# Refining a minibinder against a DUF2478 domain protein

The target is a DUF2478 domain-containing protein from Pseudomonadota bacteria.

Target sequence: MSAQPIAAIFYPPESDPTPVLAQFVRALQARGVSLAGAIQHDTGPRATCTMELELLPSGRRMPMSQYLGSGSTSCRLDPAAMAEAAITVQAAIANGAELAVFNKFGSQEALGDGLRDEMAASVMAGVPLITAVGERFLDAWTEFTGGDYDRLSCSAEAALAWWDAFNTPD

Starting minibinder, 67 residues: GESLREHVLRVWGEMLARAAKAMQELIETGVPLTGAEQIAKEYLARNIEEHAFLKRRGEKEVAAAAQ

Modelled complex:
């Protein structure tokens, strides 16, 4: 048992972690692993913000849009939907999820928004977590975790290897 | 050094303190909160209580270990 309880999929700007996390989640669900968290799905061209957040384990989908209140250009839930998603994710963590999966630690999370409270809640509950971290957010991510995480390449294979190492029977 | 749980607890407390200050400033404008702002305020209060509980538990465990 040498895997850290936090794993971060690091990705360069030319890579996209969204399908990697989706593949990973489906593989674990097929194995019967109890999940909490949220993953992203693209439902159309990226330029038009046609994305949804899927809440785990229910599979509930919440559409995302550009939030213009602060001049942000990123897709996200509106504030009420974000609060509702956060409560749902926290409840799944509290109900004994085996793993929390978060779509990314990005600009919202670096500013202390998004699902960062829920990432903290996962750590406090002793639930391992995995997320994707863009190279530009590495410093903020390191500040949040204290550097105490496993760095993974951007592939479902790397994520599955981390999970297998974490849960290898004696 | 500082464990992962100790580190995250401290950073989370700093995040919550900043959010509480921002919420208080919003309330002090005198403009009634929207429904979304009211939900966020209630969730913030819940997280502050949970953080305080975890902090007290951690301090109790340290004190017991020092005995």
């Amino acid at each position: 048992m040498s895997a850290q309880p936090i794993a971060a999929i690091f990705y360069p700007p030319e890579s996209d972690p969204t399908p990697v996390l989706a593949q990973f989640v489906r593989a674990l669900q097929a194995r019967g692993v109890s999940l909490a968290g949220a993953i992203q799905h693209d439902t159309g061209p990226r330029a038009t913000c046609t994305m949804e957040l899927e809440l785990l384990p229910s599979g509930r989908r919440m559409p995302m849009s550009q939030y213009l209140g602060s001049g942000s250009t990123s897709c996200r839930l509106d504030p009420a939907a974000m609060a509702e998603a956060a409560i749902t994710v926290q409840a799944a963590i509290a109900n004994g999820a085996e793993l929390a999966v978060f779509n990314k630690f990005g600009s919202q999370e670096a500013l202390g928004d998004g699902l960062r409270d829920e990432m903290a809640a996962s750590v406090m509950a002793g639930v391992p977590l995995i997320t994707a971290v863009g190279e530009r957010f590495l410093d903020a991510w390191t500040e949040f975790t204290g550097g105490d995480y496993d760095r993974l390449s951007c592939s479902a294979e790397a994520a599955l290897a981390w999970w297998d190492a974490f849960n290898t029977p004696d | 050094g500082e464990s992962l749980r100790e580190h995250v607890l401290r950073v989370w407390g700093e995040m919550l303190a900043r959010a509480a200050k921002a919420m208080q400033e919003l309330i002090e404008t005198g403009v009634p909160l929207t429904g979304a702002e009211q939900i966020a305020k209630e969730y913030l209060a819940r997280n502050i209580e949970e953080h305080a509980f975890l902090k007290r538990r951690g301090e109790k465990e340290v004190a017991a270990a020092a005995q």

The site centers on two helical stretches of the target. One carries P79, A80, A83, A86, I87 and Q90. The other runs from the acidic D117 and E118 to a nonpolar patch of A120, A121, V123, M124 and A125. The binder's helix 1 lies along this patch and reaches target I6 and the segment from E143 to D148, while its helix 2 touches both stretches.

All structures and outcomes here come from computation, and none was measured in the laboratory. Each candidate changes the parent, meaning the best binder so far, and is compared with it.

## 1. L9K

L9, on binder helix 1, rests against target M124. With lysine in its place, computed binding goes down.

The model cannot place this candidate reliably, so its contacts are unknown. A charged tip is probably a poorer partner for methionine than leucine is.

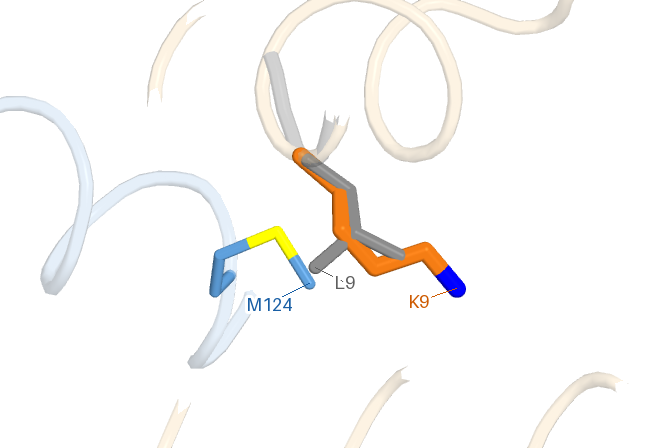
L9K beside target M124, with the old side chain in gray, the new one in orange and target residues in blue. Each close-up shows one of several predicted models, with close polar atoms joined by dashes; the text follows the consensus of the predictions, so the two can differ.

## 2. A36I and I39T

On binder helix 2, A36 sits against target P79 and A80, and I39 grazes A83. Together the changes come out far behind in the prediction.

No dependable structure emerges. Isoleucine may crowd the space alanine fits, or threonine may remove useful nonpolar surface, but the effects cannot be separated.

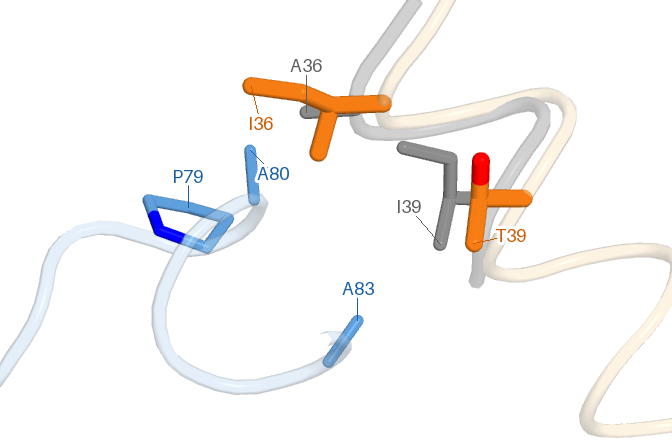
A36I and I39T, laid onto the parent's pose, near target P79, A80 and A83.

## 3. R5V and A36I

Binder R5, on helix 1, hydrogen-bonds to the backbone of target V123 and M124 and leans on M124. Its change to valine accompanies the same A36I beside target P79 and A80. This candidate is far inferior by the score.

Its placement is uncertain. Sharing A36I with the previous candidate makes crowding a suspect, though valine also cannot form arginine's hydrogen bonds.

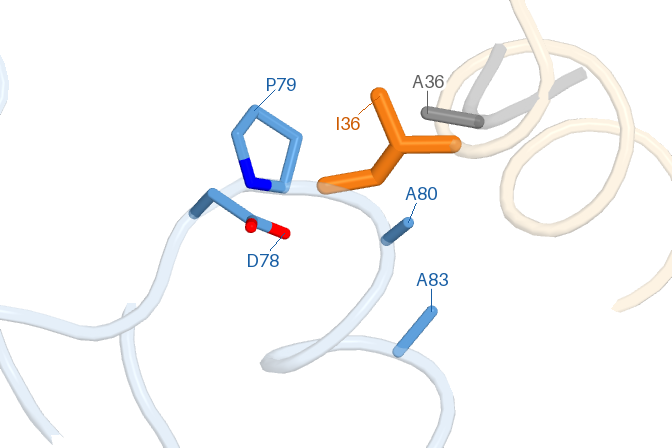
A36I, laid onto the parent's pose, with target D78, P79, A80 and A83.

## 4. R5S

Here binder R5 changes alone, so that a short polar side chain faces target V123 and M124. The change is predicted to diminish binding.

The new contacts are unresolved, but serine is probably too short to reach the target backbone or cover M124.

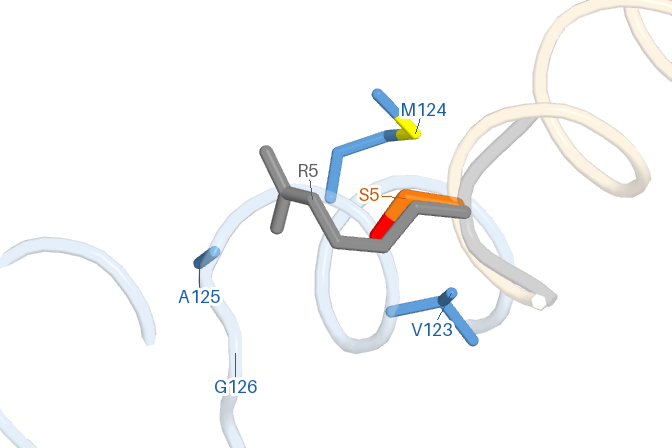
R5S opposite target V123, M124, A125 and G126.

## 5. L4A

L4, near the beginning of binder helix 1, nestles among target I6, V123 and D148. Trimming it to alanine sends computed binding sharply down.

The model settles on no clear arrangement. A lone methyl group presumably leaves much of leucine's space unfilled.

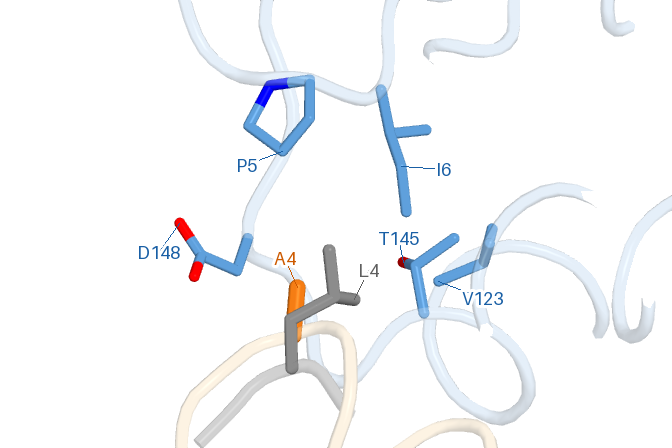
L4A among target P5, I6, V123, T145 and D148.

## 6. L4W

The same binder leucine, against target I6, V123 and D148, now becomes tryptophan. This is predicted to destabilize the complex greatly.

There is no trustworthy structure to inspect, but the rigid double ring may be too bulky. Being hydrophobic is apparently not enough here.

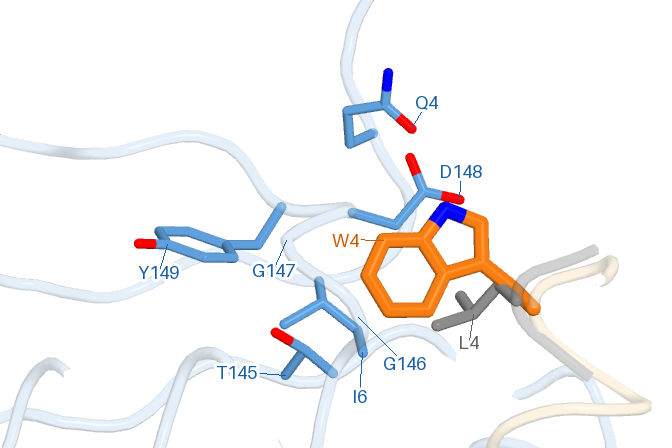
L4W, laid onto the parent's pose, near target Q4, I6 and T145 through Y149.

## 7. H7Q

H7, on binder helix 1, hydrogen-bonds to the backbone of target E143 and G146 and lies against T145 and G146. Glutamine comes out far behind in the prediction.

Its contacts cannot be read with confidence. Glutamine also forms hydrogen bonds, so the loss suggests that histidine's flat shape and fixed nitrogen spacing matter.

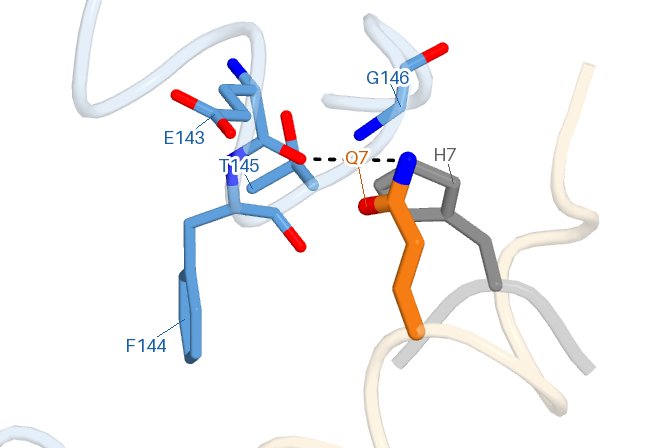
H7Q beside target E143, F144, T145 and G146.

## 8. L4K

Lysine replaces binder L4, whose target neighbors are the nonpolar I6 and V123 and the acidic D148. Computed binding falls steeply.

A salt bridge to D148 is conceivable, but no reliable model supports one. With smaller, larger and charged replacements all behind, this spot seems to prefer a medium-sized aliphatic group.

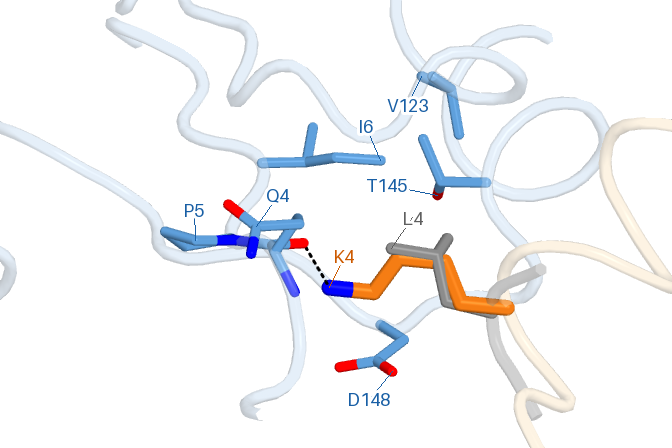
L4K with target residues including I6, V123 and D148.

## 9. V8A

Binder V8, on helix 1, meets four nonpolar target residues: A120, V123, M124 and F144. The alanine candidate is much inferior by the score.

How it sits is unclear. Removing two methyl groups likely opens a gap in the hydrophobic center of the interface.

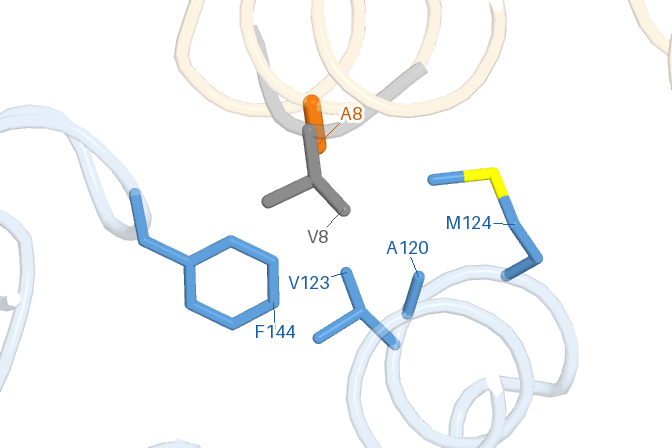
V8A, laid onto the parent's pose, facing target A120, V123, M124 and F144.

## 10. Y43I

Y43, on binder helix 2, lies against target A86, I87 and E118 and hydrogen-bonds to E118. Isoleucine is predicted to destabilize the complex, so the starting design remains the parent.

The geometry is again uncertain. Isoleucine lacks both the reach and the hydrogen-bond donor to engage E118, which may explain the loss.

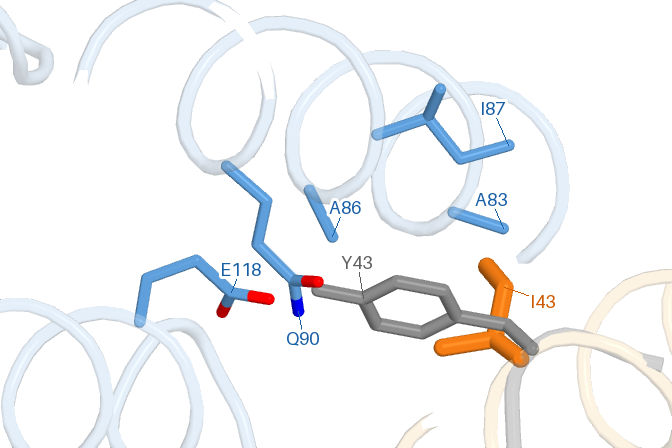
Y43I near target A83, A86, I87, Q90 and E118.

## 11. R5K and L54Y

Binder R5 and L54 touch target M124 from helices 1 and 2, with R5 also bonding to the backbone of V123 and M124. Computed binding goes up greatly, and this candidate becomes the parent.

K5 gives up the hydrogen bonds but stays against M124, while Y54 covers both M124 and A125. Elsewhere, binder W12 gains contact with target A121, and binder E50 meets and hydrogen-bonds to target Q90. Binder M15 and Y43 lose touch with target R116 and I87, respectively.

Tyrosine's broader surface plausibly helps, and lysine keeps the long stem that serine lacks, but neither change is tested alone.

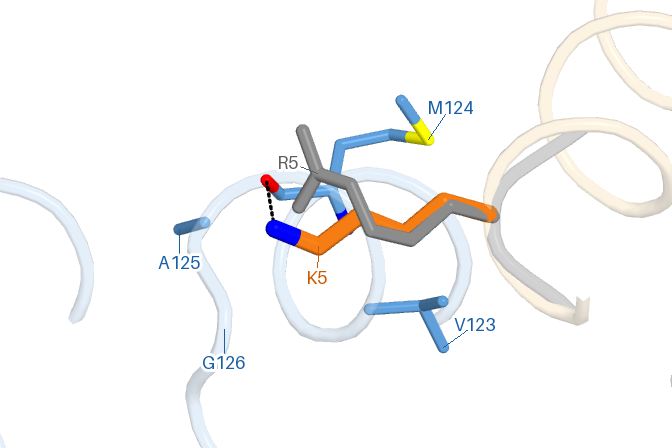
R5K beside target V123, M124, A125 and G126.

## 12. G58F

G58, on binder helix 2, has no consistent contact with the target. Phenylalanine here is predicted to boost binding and is carried forward.

The new ring settles on target M124, and binder V8 gains a contact there too, while the hydrogen bond from binder E50 to target Q90 disappears. Fuller burial of the methionine is the likely benefit, perhaps aided by replacing a glycine within a helix.

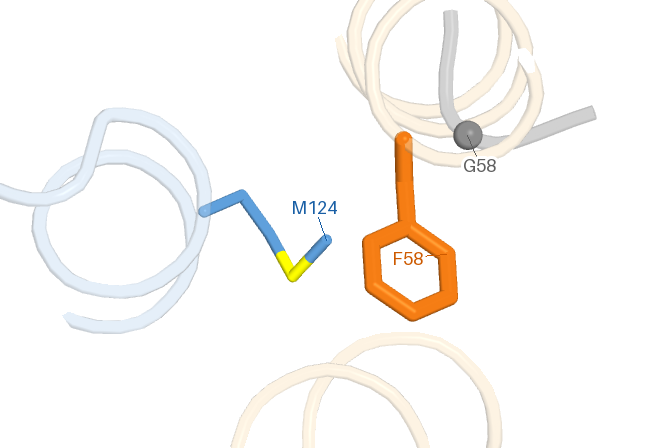
G58F next to target M124.

## 13. R57W

Binder R57, on helix 2, hydrogen-bonds to the backbone of target A125. The tryptophan candidate falls far behind its parent in the prediction.

W57 finds no lasting contact, and binder N47 loses a hydrogen bond to target Q90. Arginine's flexible reach seems to supply an anchor that the ring cannot.

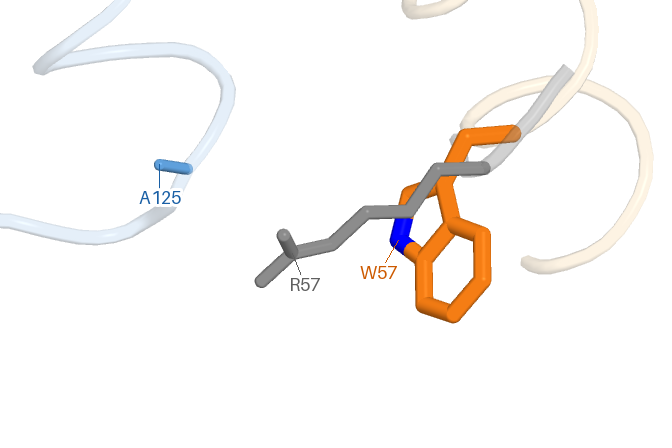
R57W next to target A125.

## 14. L4F and K5V

On the parent's helix 1, L4 touches target I6 and V123, and K5 touches M124. Changing both is predicted to diminish binding severely.

No convincing bound structure results. Phenylalanine may be too large and valine too short, in line with earlier candidates, but either could dominate.

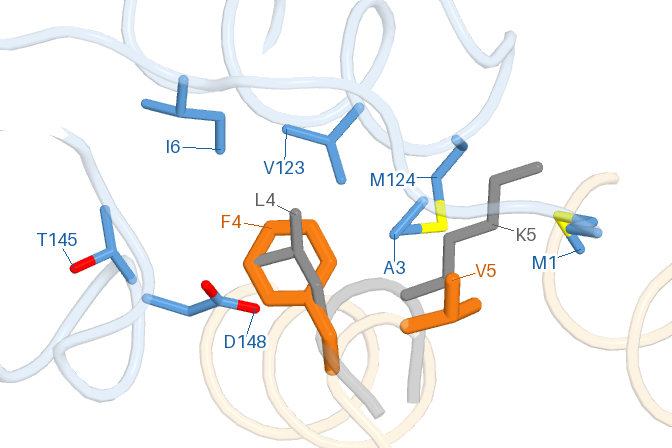
L4F and K5V with target residues including I6, V123, M124 and D148.

## 15. L16Y

L16, on binder helix 1, only brushes target D117. With tyrosine there, computed binding goes down by a wide margin.

Y16 does rest on D117 and hydrogen-bond to it, and binder E50 regains its bond to target Q90. However, binder W12 no longer lies against D117, and binder N47 loses its bond to Q90. Tyrosine may disturb its neighbors, though these exchanges hardly explain so large a drop.

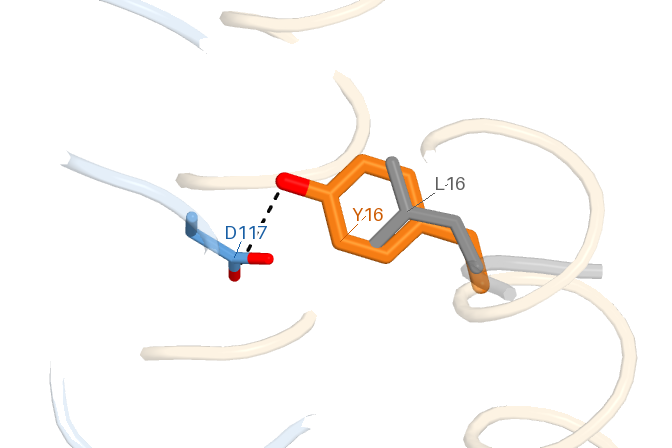
L16Y beside target D117.

## 16. Y43R

In the current parent, Y43 contacts target A86 and hydrogen-bonds to E118. Arginine is superior by the score, and this candidate becomes the parent.

R43 lies against target A83, forms salt bridges with D113 and E118, and hydrogen-bonds to the backbone of G114. A long, positive donor appears to suit this acidic spot, consistent with tyrosine's neutral donor ranking lower and isoleucine trailing tyrosine.

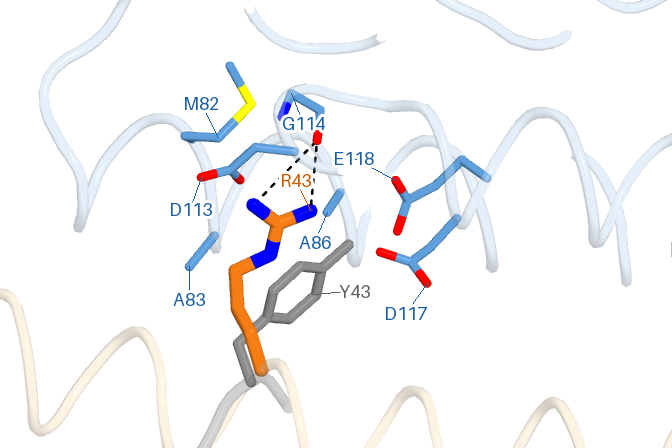
Y43R among target residues including A83, D113, G114 and E118.

## 17. V8I

Binder V8, now against target A120, V123 and M124, grows by one carbon to isoleucine. Computed binding is essentially unchanged, and the parent keeps valine.

I8 retains those contacts and adds target F144, whose backbone gains a hydrogen bond from binder H7. Binder M15 loses contact with target R116, so gains and losses may cancel.

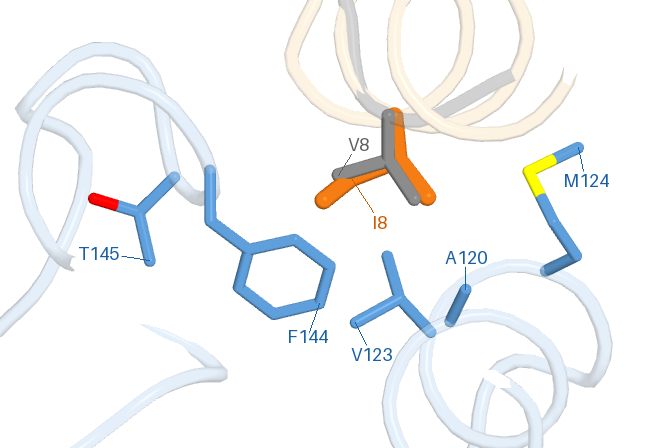
V8I facing target A120, V123, M124, F144 and T145.

## The final design and what the target wants

The best design is candidate 16, carrying R5K, Y43R, L54Y and G58F. It comes out far ahead of the start in the prediction, with a confidently modelled interface.

Final sequence: GESLKEHVLRVWGEMLARAAKAMQELIETGVPLTGAEQIAKERLARNIEEHAFYKRRFEKEVAAAAQ

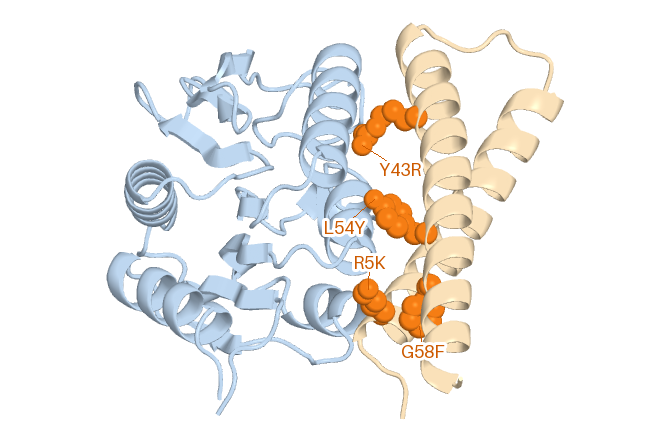
The final complex, with the target in pale blue, the binder in pale orange and the changed side chains as orange spheres.

The predictions favor a binder that surrounds target M124 with nonpolar surface, supplied by V8, L9, W12, Y54, F58 and the stem of K5. Size appears to matter: binder position 4 prefers leucine, position 8 accepts valine or isoleucine, and position 5 does better with a long side chain.

Around that core, they favor specific polar anchors. Binder H7 and R57 bond to the target backbone, W12 and N47 to target D117, and R46 to target Q90, while R43 pairs with target D113 and E118.

The predictions argue against lysine at binder positions 4 or 9, alanine at 4 or 8, isoleucine at 43, glutamine at 7, and the large aromatics tried at 4, 16 and 57. Enlarging A36 also looks risky, although it is only tried alongside other changes.